# Designing a minibinder for the Psittacicella ferric uptake regulation protein

Target, ferric uptake regulation protein from Psittacicella: MESLTLEQSHNMLRKAGLKITAQRVTILNIIAESPERHIGAEEIYKVLSELKRDIGLATVYRVLNQFEEAGIVVKHNFEGTRFVFELTNKEDHDHIICTDCGKVFEFVDETIENKQRKIIEDVGLKPKPQSLYFYGSCRNKSTCESNLANNEAKDKDA

Starting design: DERKRRVFRRYEKFFRYLLRRFVRAFRSGGEDKVFDLVYELVGRARSFLKRMGIDEDERELIEEVMEEMLNEAFREVMRRRERRRR

All structures and binding changes here are computed predictions for each variant, not measurements.

## Contacts along the binder's second and third helices

What verdict would you give Phe35Leu + Tyr39Phe + Glu67Tyr?

Prediction: Unfavourable; binding falls sharply. In the starting design, Phe35 rests on the target's Glu42 and Leu57, Tyr39 hydrogen-bonds to its Lys75, and Glu67 pairs with its Arg62. The variant has no reliable docked position, and no mutation can be singled out.

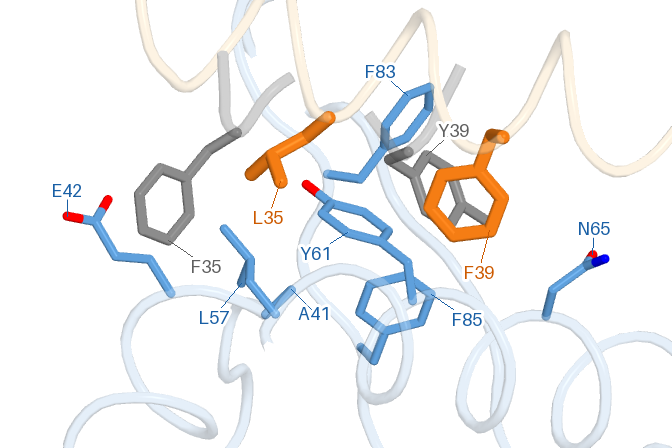
Tyr39Phe and Phe35Leu near target Glu42, Leu57, Tyr61 and Phe83, with old side chains gray, new ones orange and target residues blue. The close-ups each come from a single predicted structure, whose polar contacts are dashed; the text counts only contacts that most of the models share.

Judge Asn71Tyr: does binding drop?

Prediction: Yes, steeply. Asn71, on helix 3, hydrogen-bonds to the target's Thr59 and the backbone of its Leu57 and Ala58. A bulky ring probably cannot replace that compact amide, and the complex becomes uncertain.

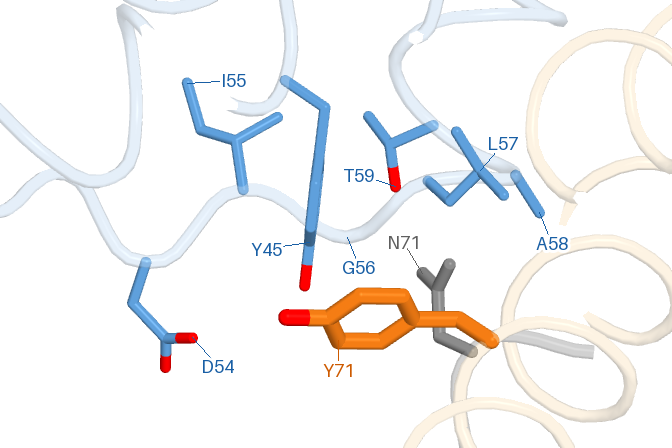
Asn71Tyr, laid onto the earlier design's pose, beside target Gly56, Leu57, Ala58 and Thr59.

Phe35Trp + Gly43Asp + Glu63Thr: good idea or bad idea?

Prediction: Neither; binding holds steady. Trp35 keeps the target's Glu42 and Leu57 and reaches its Tyr45 and Arg82, but loses a backbone hydrogen bond to its Tyr61. Asp43 and Thr63 only graze the target.

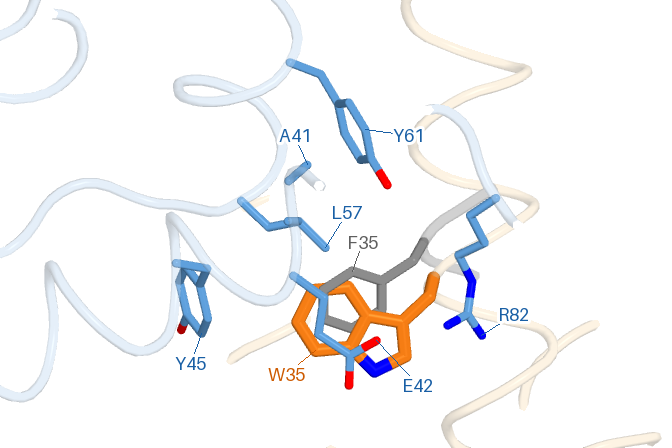
Phe35Trp among target Glu42, Tyr45, Leu57, Tyr61 and Arg82.

Does Asn71Gln bind more tightly than the working design, still the starting sequence?

Prediction: No; binding is weaker, with no dependable placement. Glutamine keeps the amide but adds a carbon, suggesting that hydrogen bonding to the target's backbone here demands the right reach.

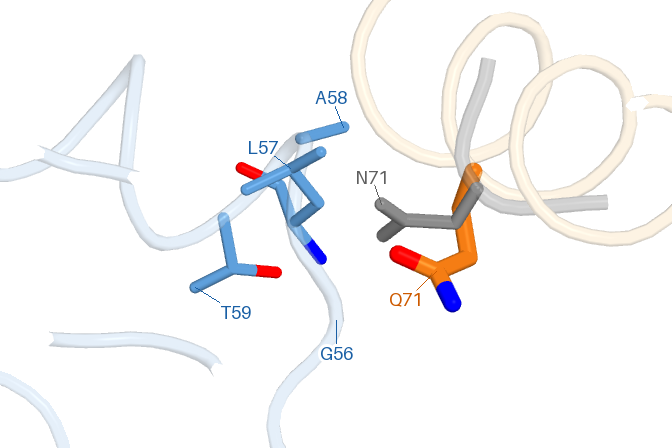
Asn71Gln beside target Gly56, Leu57, Ala58 and Thr59.

How would you describe the impact of Asp32Glu + Arg46Lys + Glu67Lys?

Prediction: Strongly negative, most likely. The helix 2 mutations preserve an acid near the target's Glu42 and a base near its Glu69, while Lys67 reverses the charge facing its Arg62. Repulsion there is plausible, but the mutation is not isolated and the docking is unresolved.

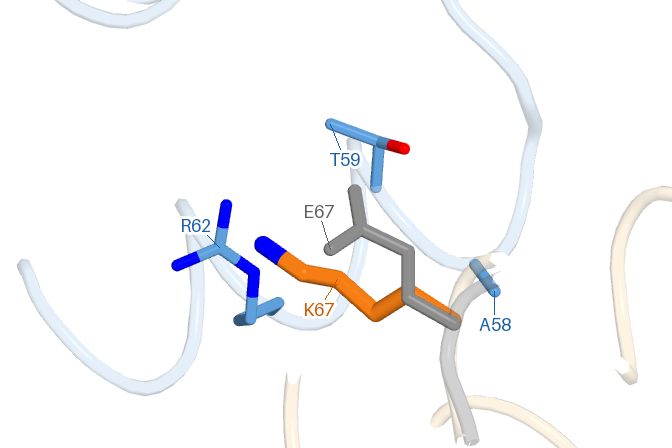
Glu67Lys, laid onto the earlier design's pose, near target Ala58, Thr59 and Arg62.

What is your verdict on Gly43Glu + Leu70Arg + Arg75Lys?

Prediction: Unfavourable; binding goes far down. Originally, Gly43 makes no lasting contact, Leu70 lies against the target's Ala58, and Arg75 forms a salt bridge with its Asp54. A long charged residue may suit that small nonpolar patch poorly, though no trustworthy complex emerges to show it.

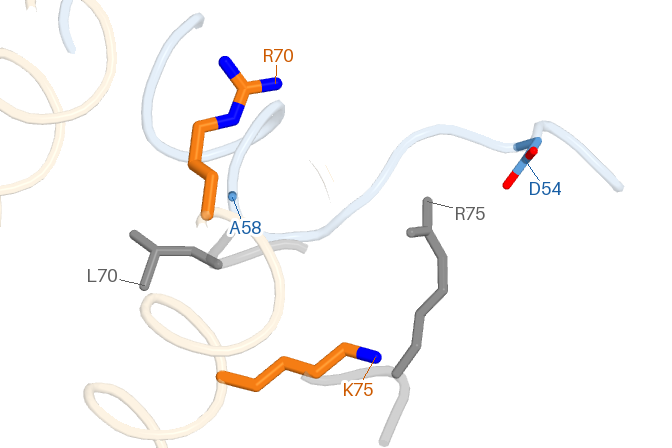
Leu70Arg and Arg75Lys near target Asp54 and Ala58.

## The target's aromatic patch and the helix beginning at Leu57

Judge Tyr39Phe alone: does binding drop?

Prediction: No, it holds steady. Removing the hydroxyl costs the hydrogen bond to the target's Lys75, but the ring stays on its Tyr61 and Phe83 and also meets Asn65, Lys75 and Phe85. Packing appears to suffice in this background.

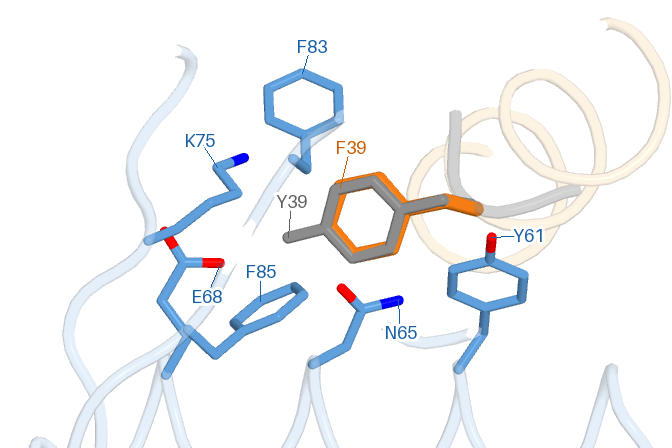
Tyr39Phe among target Tyr61, Asn65, Lys75, Phe83 and Phe85.

Is Tyr39Phe + Leu70Ile + Arg75Gln a good idea or a bad one?

Prediction: Bad; binding drops heavily, and the binder's placement is doubtful. Phe39 alone is tolerated, so suspicion falls on the combination or on helix 3. There, Ile70 brings a branched shape less suited to helices, and neutral Gln75 cannot form a salt bridge with the target's Asp54.

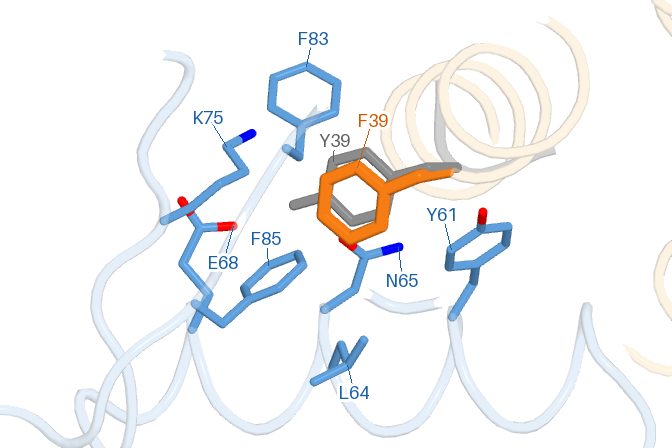
Tyr39Phe near target Tyr61, Leu64, Glu68, Lys75 and Phe83.

Does Asn71Met bind more tightly than the working design?

Prediction: No; binding is weaker, again without a settled complex. Methionine cannot reproduce the amide's hydrogen bonds to the target's Leu57, Ala58 and Thr59. Together with tyrosine and glutamine, it suggests that both small size and polarity matter here.

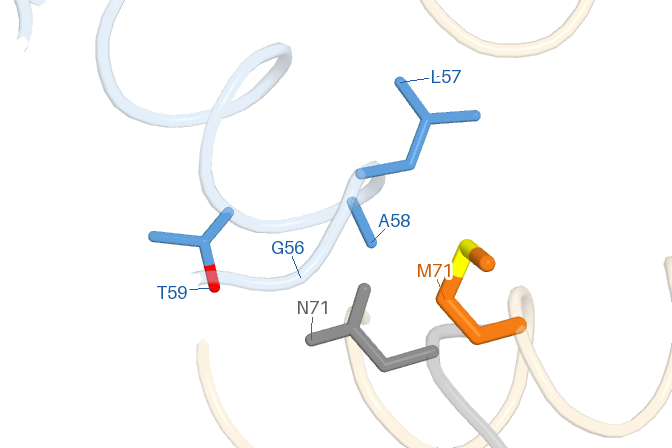
Asn71Met beside target Gly56, Leu57, Ala58 and Thr59.

What impact does Glu67Gly have?

Prediction: Negligible, most likely. Glycine gives up the hydrogen bond to the target's Thr59 and the salt bridge to its Arg62. Elsewhere some contacts fade, while the binder's Asp36 and Glu40 pick up target Phe83. The glutamate seems dispensable despite its contacts.

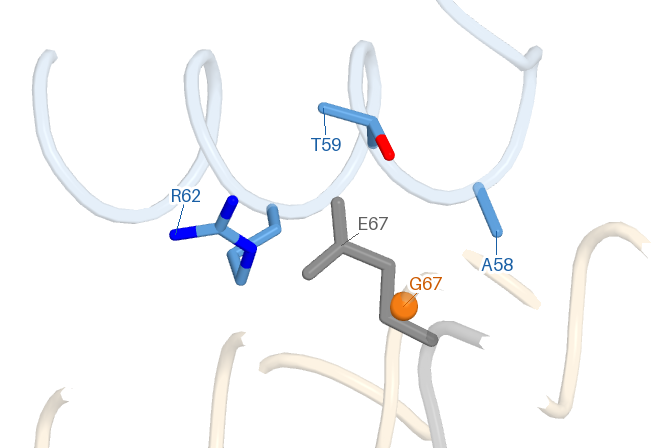
Glu67Gly near target Ala58, Thr59 and Arg62.

What verdict would you give Phe35Met?

Prediction: Favourable; binding goes up. Met35 keeps the target's Glu42 and Leu57 and trades the backbone hydrogen bond to its Tyr61 for packing against that residue. The binder's Asp36 gains a hydrogen bond to the backbone of target Phe83, while its Tyr39 reaches target Leu64 and loses the bond to Lys75. A flexible side chain may let helix 2 settle better. This becomes the working design.

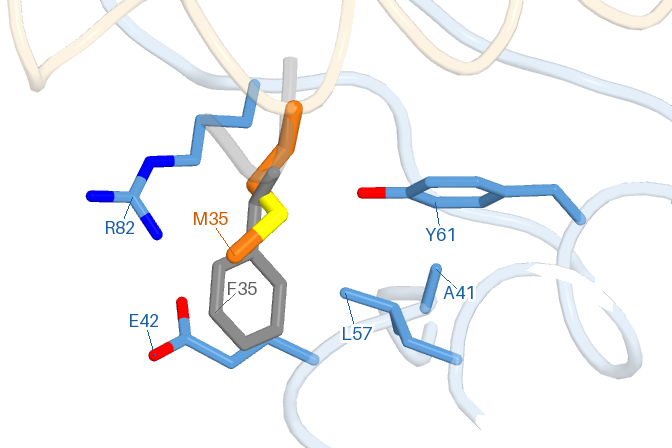
Phe35Met among target Glu42, Leu57, Tyr61 and Arg82.

## Helix 3 opposite the target's Tyr45 and Thr59

Judge Phe74Tyr: does binding drop?

Prediction: No, it stays level. Either ring lies on the target's Tyr45 and Leu57, and the added hydroxyl finds no hydrogen-bonding partner there. The working design keeps Phe74.

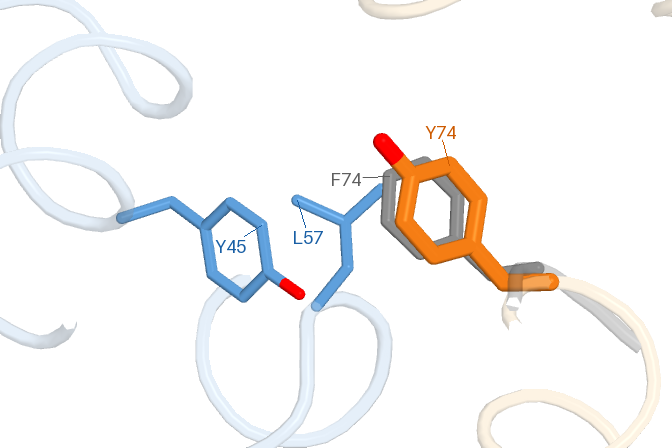
Phe74Tyr beside target Tyr45 and Leu57.

Phe8Tyr + Leu70Gly + Phe74Tyr: good idea or bad idea?

Prediction: Good idea; affinity rises. Position 8, on helix 1, stays off the interface, position 70 only brushes the target's Ala58 before and after, and Tyr74 keeps the same partners. The binder's Glu40 gains a salt bridge to target Lys75, and its Glu67 now lies against target Arg62. The mutated residues' own contacts do not explain the gain, and Tyr74 alone is neutral. All three mutations carry forward.

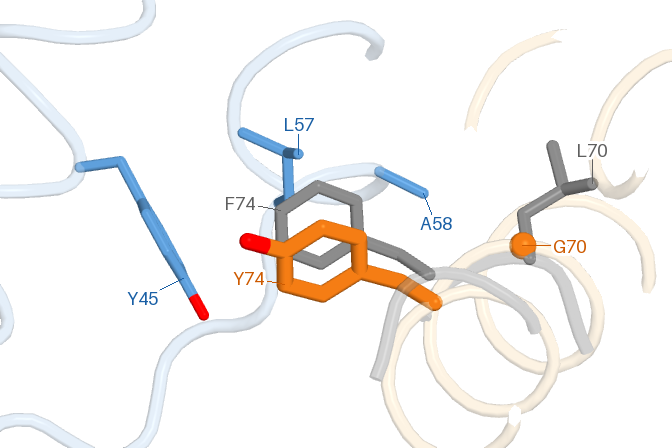
Phe74Tyr and Leu70Gly near target Tyr45, Leu57 and Ala58.

Does Glu67Ala bind more tightly than this working design?

Prediction: Yes, it does. Alanine still touches the target's Thr59 but gives up the hydrogen bond to it and the salt bridge to Arg62. The binder's Glu60 gains a salt bridge to target Arg24, while its Glu40 loses the one to Lys75. Alanine may fit snugly while supporting the helix better than glycine, which was neutral in an earlier background. Ala67 joins the working design.

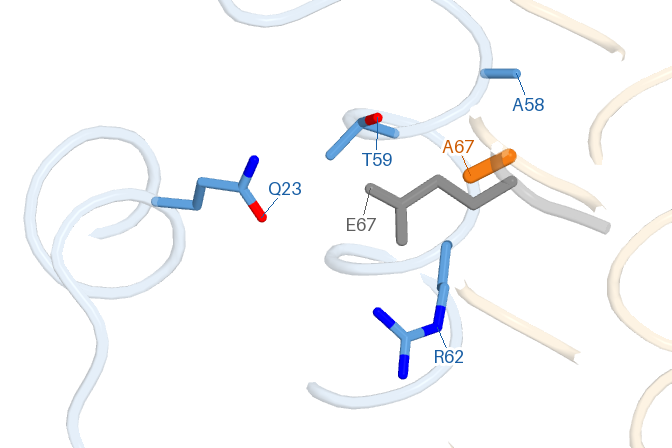
Glu67Ala near target Gln23, Ala58, Thr59 and Arg62.

## Helix 2 and its flanks

How would you describe the impact of Glu31Val?

Prediction: Negligible, most likely. Neither the acid nor the nonpolar valine makes lasting contact with the target, which probably explains the indifference. Glu31 stays.

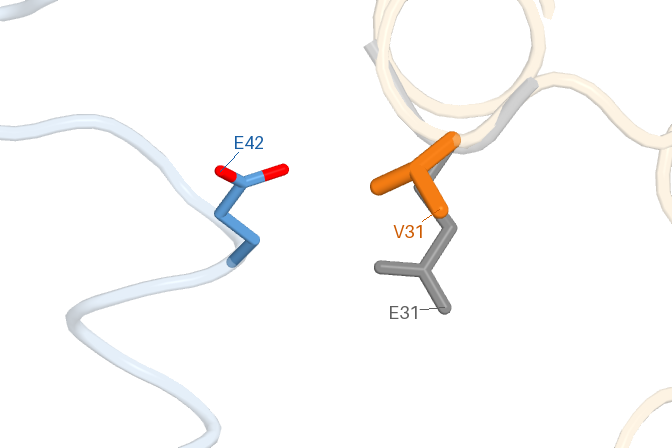
Glu31Val with target Glu42.

What is your verdict on Glu31Val + Tyr39Phe + Ala45Gln?

Prediction: Unfavourable; binding goes down. Positions 31 and 45 remain off the interface. In the working design, Tyr39 hydrogen-bonds to the target's Glu68 and packs broadly, including on its Leu64, Asn65, Lys75 and Phe85. Phe39 retains only target Tyr61 and Phe83, and the binder's Met35 and Asp36 also lose contacts. The hydroxyl may matter more in this background than at the start, though Gln45 could contribute.

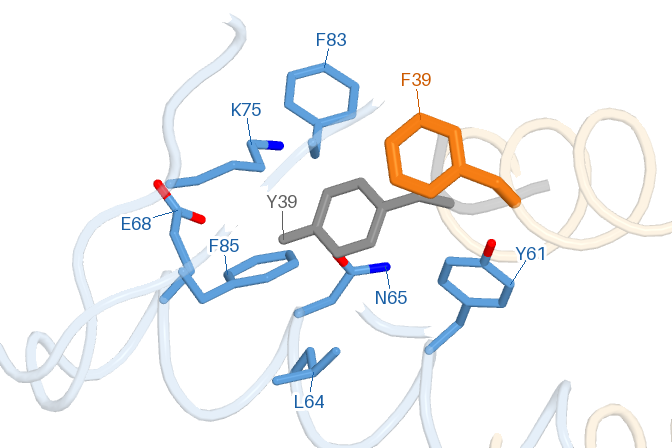
Tyr39Phe among target Tyr61, Leu64, Asn65, Glu68, Lys75, Phe83 and Phe85.

## What the target wants

The best design carries Phe8Tyr + Phe35Met + Glu67Ala + Leu70Gly + Phe74Tyr. It is predicted to bind far better than the start, with a confidently modelled interface.

Final design: DERKRRVYRRYEKFFRYLLRRFVRAFRSGGEDKVMDLVYELVGRARSFLKRMGIDEDERELIEEVMAEMGNEAYREVMRRRERRRR

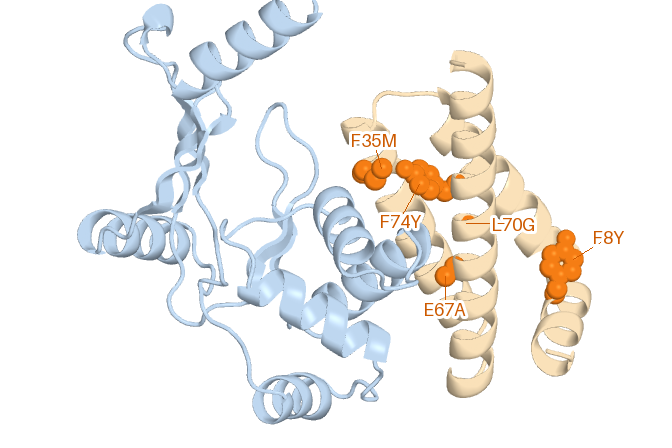
The whole final complex, with the target pale blue, the binder pale orange and the side chains that differ from the start as orange spheres.

On binder helix 2, the predictions favour flexible, nonpolar Met35 against the target's Glu42, Leu57 and Tyr61. Position 39 suits an aromatic ring on target Tyr61 and Phe83, with tyrosine the safer choice because it can also hydrogen-bond to Glu68.

On helix 3, they favour Asn71 against the target's Leu57-to-Thr59 backbone, small Ala67 against its Thr59, and either phenylalanine or tyrosine at 74 against its Tyr45 and Leu57. Gly70 is compatible, though its own contribution is unknown.

Charge pairing completes the modelled interface: binder Arg46 and Lys50 meet target Glu69, binder Glu60 and Glu63 meet target Arg62, and Glu60 also reaches Arg24. None of these pairs is tested alone.

The predictions argue most clearly against replacing Asn71 with a longer or bulkier residue. Tyrosine or lysine at 67, and arginine or isoleucine at 70 alongside a change to Arg75, also merit caution, although they appear only in combinations.